# A minibinder for a Bacteroidota carrier domain-containing protein

A methionine on one helix of the target, a carrier domain-containing protein from Bacteroidota, lay against leucine, tyrosine and phenylalanine side chains of the starting 88-residue minibinder. All structures here were predicted, and every effect came from comparing modelled interfaces, not from measurement.

Target sequence: MERKEIMAELEKIFAEALQEEQVTLTDETTAADVEGWDSVSNMIIISEVEKHFGLKLKLREIIRMKNVGALCDLIVEKTNK

Starting binder: GPPALFRFLFNLFQAKTLEDYLGAALIEAAVRSPEAFREGVRRFEKVDPELALRALRTGVEMLRKLRDEERARLFEEAAEEVERRIRN

Predicted starting complex, target first:
């Protein structure tokens, strides 16, 4: 799956998790940039990512993600073509 | 990053699991208000009710170690409700 396709799927996951109609994400987007993205909604997003892409994220990976780009990079890595 | 309270709890309890993470996150919500806590539980229960239950139980343990009995009871009550819904 291409990185830009992963980003588009993340926008859908974020929109649902944050209860918004649409969310626009960039690689530099952080929790501070997005209303409603707190520690609880972060876990909701992570759980939906794991289900959607059929992968598992380790606690260390979750707490070290500093922005959406880091999450996208992890998904690319774990869904390895 | 996470708010200062979440990170404080996460480090204090040497969080190692997803339920530790969510337990600390739910405590942070409860400190803001009981309503924020209940909403956090409601939303996450729809995603993964088993993890929600484990996180609530972990939160009870954390709160009791902090001697916050009022919030520990709030967590216990929520855990009982979640467990009941899982078993129905």

That methionine, target M43, met binder L18, Y21 and L22 on helix 2 and F44 on helix 3. Binder F10 and Y21 covered target L59 and I63, while binder R43, F44 and V47 gathered around target I44. Each trial mutated the working design, the best binder up to that point. Residues below are the binder's unless marked as the target's.

## Helix 2 and its surroundings

Trial 1, L18K in helix 2, ranked far better. Leucine had touched only target M43. Lysine kept that contact, reached target I62, formed a salt bridge with target E50 and hydrogen-bonded to the backbone of target L57; Y21 also settled against target S39. A long hydrocarbon stem with a charged tip probably suited this border between nonpolar and polar surface. L18K was carried forward.

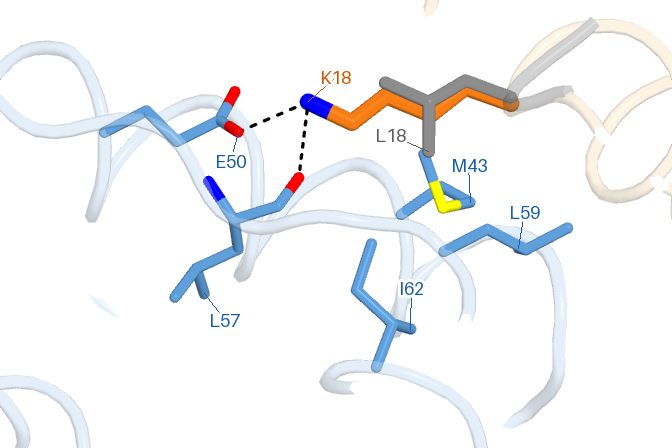
L18K beside target M43, E50, L57 and I62, with the old side chain gray, the new one orange and target residues blue. Dashes in these pictures mark polar contacts in a single prediction; the description keeps to bonds found in a majority of the models.

Trial 2 combined A15M, T17Y, L22Y and R43Y, and predicted binding was far weaker. R43 had hydrogen-bonded to the backbone of target A17 and leaned on target I44, whereas the other three had only grazed the surface. The variant could not be placed reliably, so crowding and loss of the arginine's bond remained guesses.

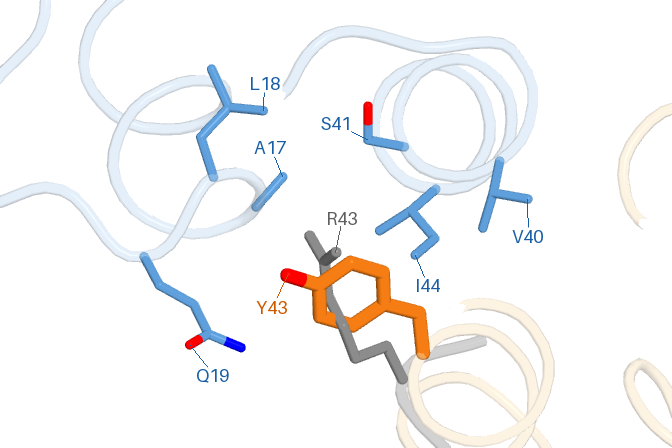
R43Y near target A17, Q19 and I44.

In trial 3, F10L, K18N and E39D ranked far worse. L10, on helix 1, kept target I63 but lost L59. N18 hydrogen-bonded to target E50 and K56, yet seemed too short to preserve lysine's nonpolar contacts and backbone bond. D39 left target Q19. Y21 and R43 also lost their hydrogen bonds, although R43 gained a salt bridge with target D38.

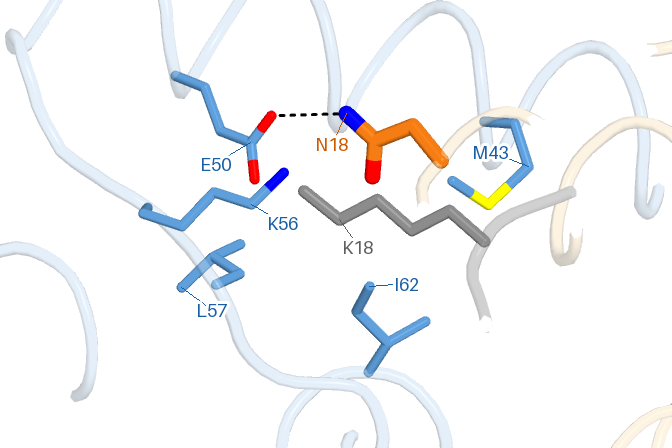
K18N among target M43, E50, K56 and L57.

Trial 4, with A15F, K18D, A25I and R43I, was expected to reduce affinity greatly. No dependable pose emerged. Aspartate may have been repelled by target E50, and isoleucine may have overfilled the space where A25 met target S39 and V40.

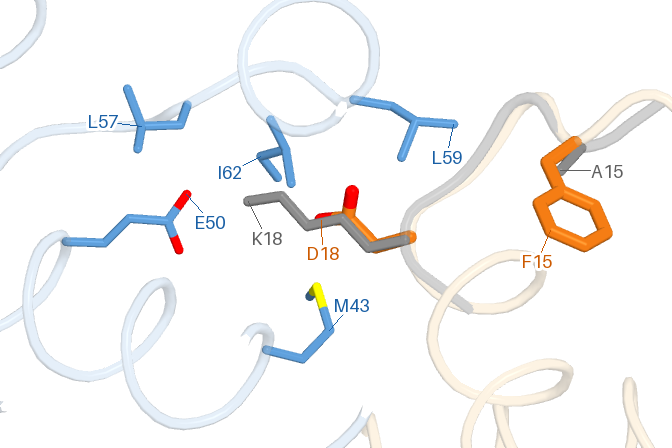
K18D and A15F laid onto the earlier design's pose, near target M43, E50 and L59.

F10L, K18Q, K65G and N88Q left the ranking about the same in trial 5, and were not kept. Glutamine reproduced lysine's contacts, with a hydrogen bond to target E50 replacing the salt bridge. L10 again lost target L59, and positions 65 and 88 lay off the interface. Reach therefore seemed more important than charge at position 18, and F10L looked an unlikely sole cause of the drop in trial 3.

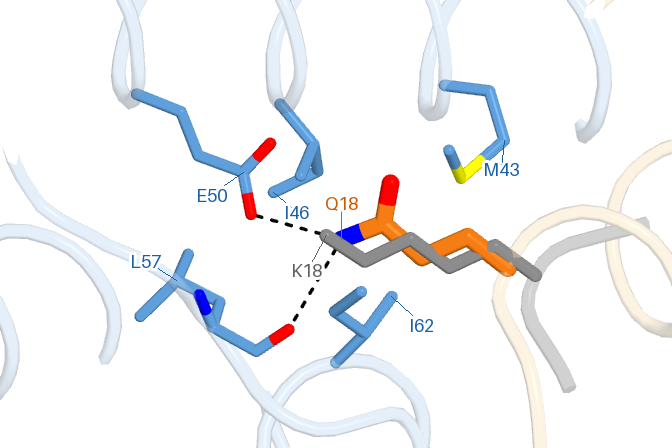
K18Q beside target M43, E50, L57 and I62.

## The rim and the patch at target L59 and I63

Trial 6 made R38F alone, and predicted binding was essentially unchanged. Neither side chain engaged the target from this helix 3 position. A hydrogen bond between E28 and target S39 disappeared, apparently at little cost. The working design kept R38.

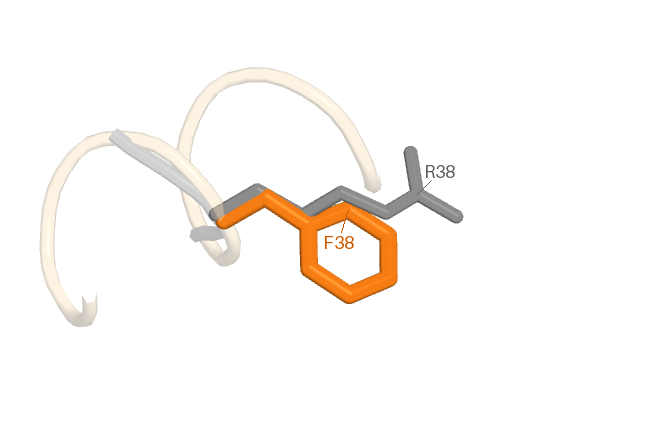
R38F, with no target residue close enough to draw.

Trial 7 introduced T17I, K18V, E28Y and V47F, which together ranked far worse. The pose was uncertain. Valine could not have supplied lysine's polar bonds, and the new rings may have crowded target S39 and I44, the former partners of E28 and V47.

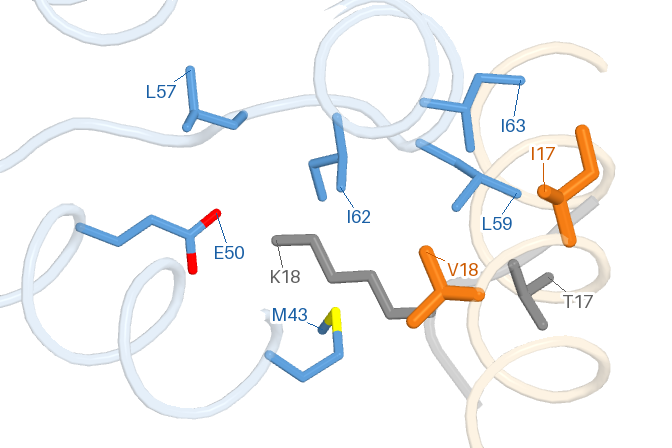
K18V and T17I laid onto the earlier design's pose, near target E50, L59 and I62.

F10S, K16L and L22I, in trial 8, were predicted to weaken binding sharply. F10 had covered target L59 and I63, while K16 and L22 had made only glancing contact. Loss of the ring was a plausible cause, though there was no trustworthy pose to confirm it.

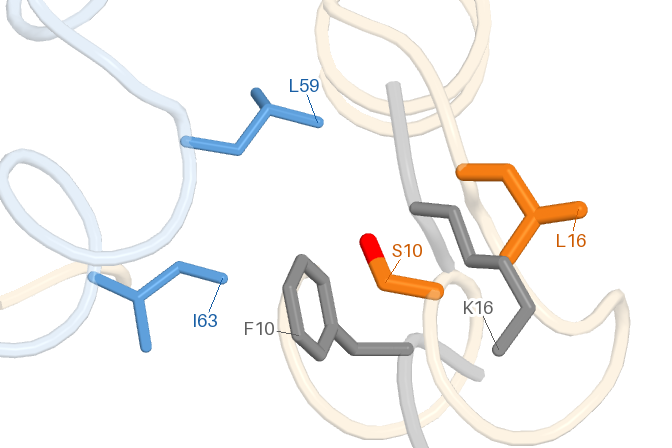
F10S and K16L near target L59 and I63.

## Helix 3 and the face around target V40 and N42

Trial 9, comprising F8Y, G40S, L51M and E80D, ranked better. Serine rested against target V40, which glycine had scarcely reached. M51 only brushed target M43, as leucine had, and positions 8 and 80 made no lasting contact. Serine may have filled a small gap or steadied helix 3, but its effect was not isolated. All four mutations entered the working design.

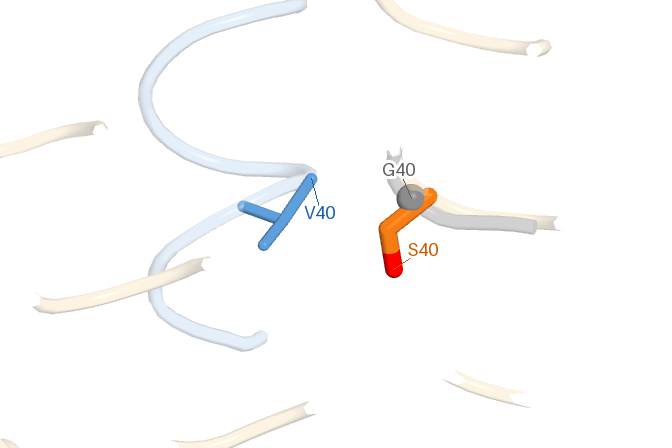
G40S beside target V40.

With F10D, Y21F and E39A in trial 10, predicted binding was much weaker. D10 gave up target L59 and I63, a nonpolar surface ill suited to a carboxylate. F21 still touched that pair but, lacking the hydroxyl, lost the hydrogen bond to target N42; its contacts with target S39 and M43 went too. A39 made no contact, and closer packing of L22 against target M43 evidently did not compensate.

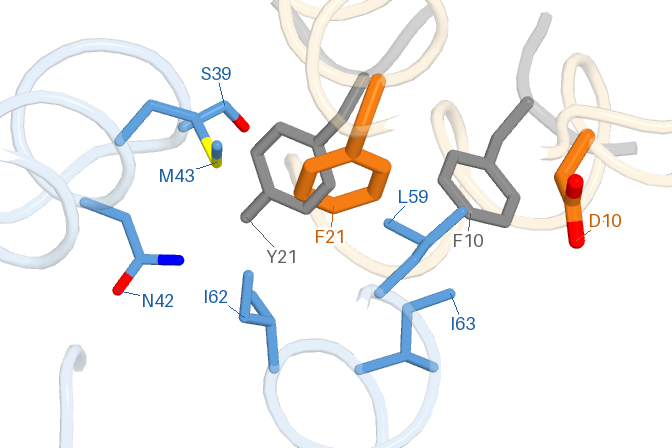
Y21F and F10D with target N42, M43, L59 and I63.

Trial 11 brought F10H, A25I, R42L and R43H, and ranked far worse. No convincing complex was predicted. Histidine was probably too polar to replace F10 and too short to reach the backbone of target A17 from position 43. A25I again added bulk, while R42 had merely skimmed target Q19.

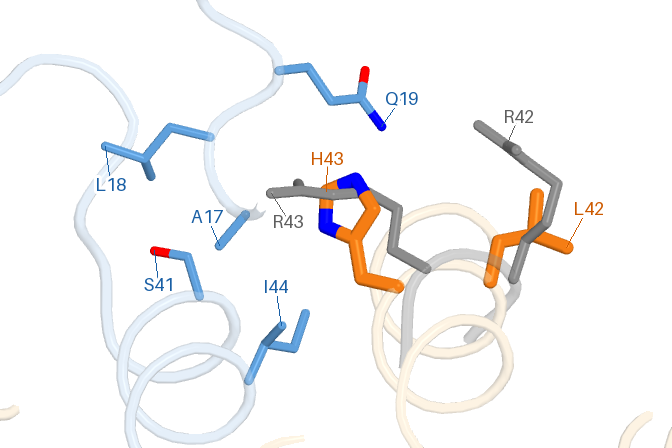
R43H and R42L near target A17, Q19 and I44.

In trial 12, F10D, Y21F, L22R and S40N were expected to reduce affinity substantially. The binder had no reliable placement. Because two mutations repeated those of trial 10, the result said little about arginine near target M43 or asparagine against target V40.

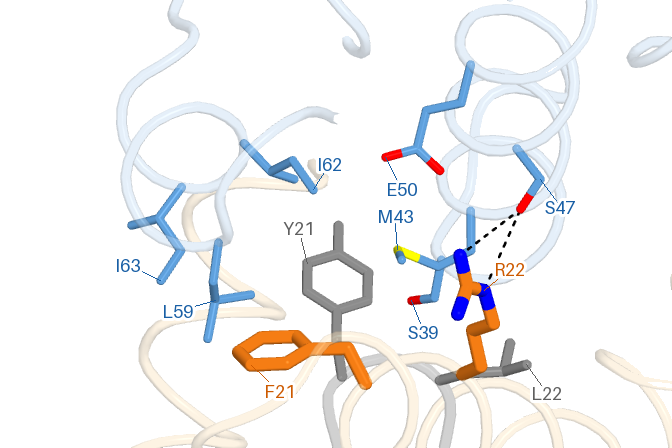
Y21F and L22R near target S39, M43, S47 and E50.

E39D alone, trial 13, ranked about level with the working design and was not adopted. Shortening the acid removed only a faint contact with target Q19. Together with trial 5, this pointed to K18N as the likeliest cause of the loss in trial 3.

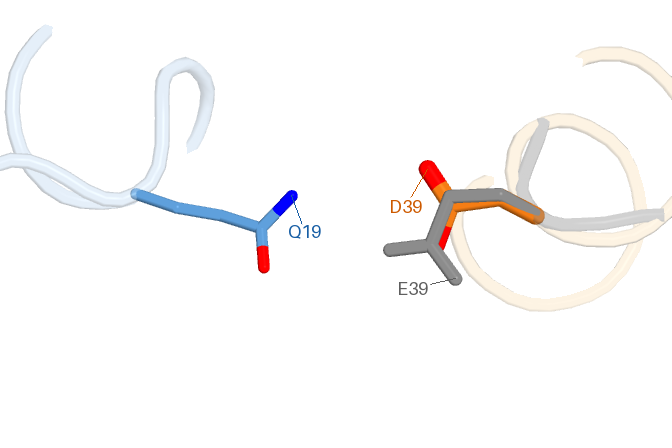
E39D near target Q19.

Trial 14 joined Y21G, R32E and E39D, and was predicted to weaken binding greatly. Glycine reduced the tyrosine's broad footprint to a trace of contact with target L59, although L22 closed onto target M43. E32 lost the arginine's light touch on target D38. Removing the ring probably mattered most, but repulsion between those two acids could have contributed.

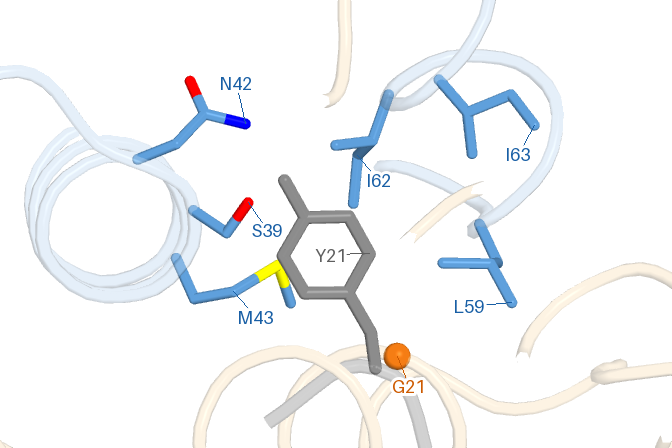
Y21G among target S39, N42, M43, L59 and I63.

## The loops and the flanking helices

In trial 15, G1S, P2N and K16E ranked better. S1, at the N-terminus, gained contact with target D38, N2 lost proline's slight contact with target S39, and loop residue 16 still only grazed target L59. These small shifts did not clearly explain the gain. All three mutations were carried forward.

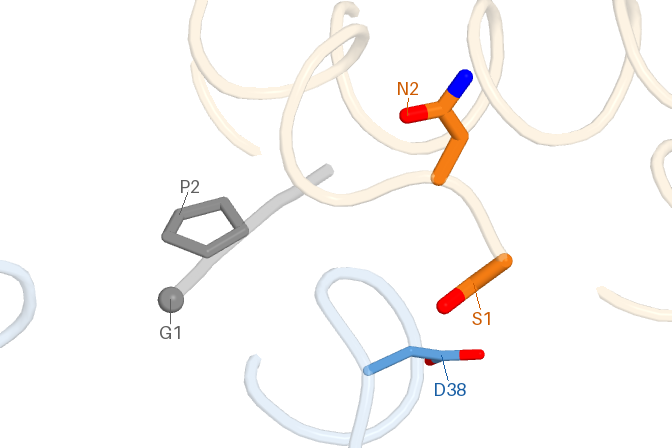
G1S and P2N near target D38, with the old binder laid onto the new pose.

Predicted binding after E16H, K18E, Y21Q and A25I, in trial 16, was far weaker. The pose was unresolved. Glutamate would have faced the like charge of target E50, glutamine lacked the ring of Y21, and isoleucine enlarged position 25, so several causes were possible.

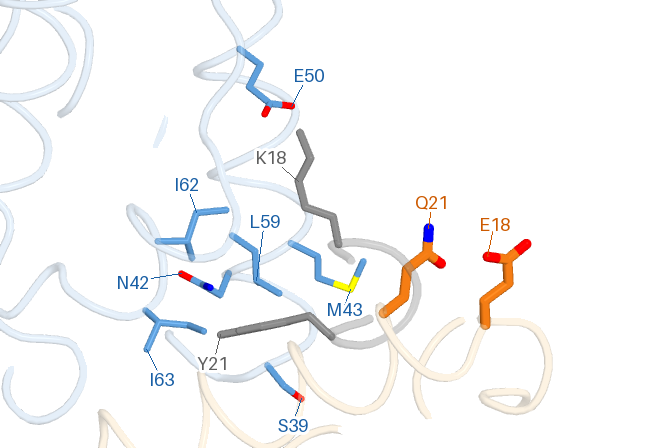
Y21Q and K18E near target N42, M43, E50 and I62.

Trial 17, with F6R, F10R and V47I, ranked far worse. Neither arginine held the target, whereas F6 had met target S39 and F10 had met target L59 and I63. I47 exchanged target S47 for I44, retaining target E48 and the backbone hydrogen bond to target K51. S1 lost its contact and Y21 lost target S39 and N42, while E28 and R32 gained polar bonds to target S39 and D38, respectively. The missing helix 1 rings seemed the likelier cause.

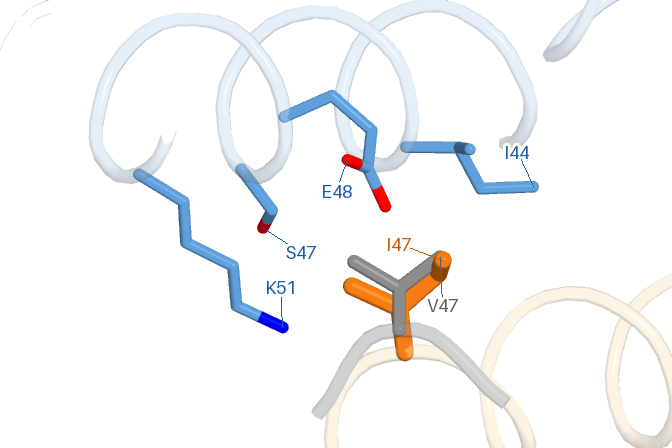
V47I among target I44, S47, E48 and K51.

## The whole interface

The best design came from trial 15 and carried G1S, P2N, F8Y, K16E, L18K, G40S, L51M and E80D. It ranked far better than the start, and its interface was predicted with confidence.

Final binder: SNPALFRYLFNLFQAETKEDYLGAALIEAAVRSPEAFRESVRRFEKVDPEMALRALRTGVEMLRKLRDEERARLFEEAADEVERRIRN

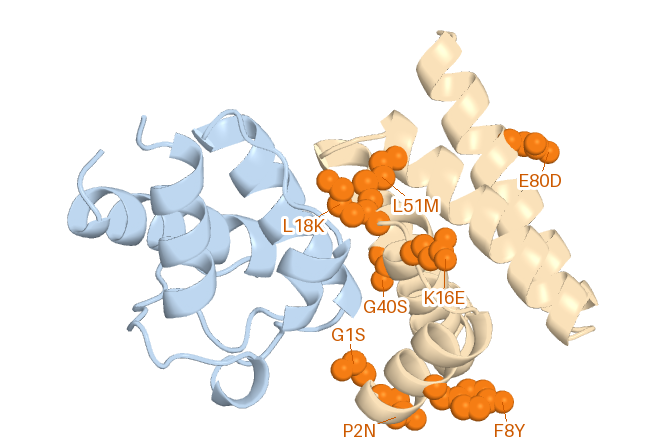
The final complex, with the target pale blue, the binder pale orange and side chains that differ from the start as orange spheres.

The predictions favored a long side chain with a hydrogen-donating tip at position 18, able to cross target M43 and I62 and reach target E50 and the L57 backbone. Lysine gave the only gain traced to a single mutation, and glutamine appeared to substitute. They also favored tyrosine at 21, spanning the nonpolar patch and bonding to target N42, and a hydrophobic residue at 10, either phenylalanine or leucine. Small residues at 25 and 40 fitted against target V40, and R43 reached the backbone of target A17. F6, V47 and the never-mutated F44 supplied further packing.

The predictions disfavored short or acidic residues at 18, polar or charged residues at 10, isoleucine at 25, and replacement of Y21 or R43. Each of these appeared only alongside other mutations, so the case for avoiding them rested on recurring patterns.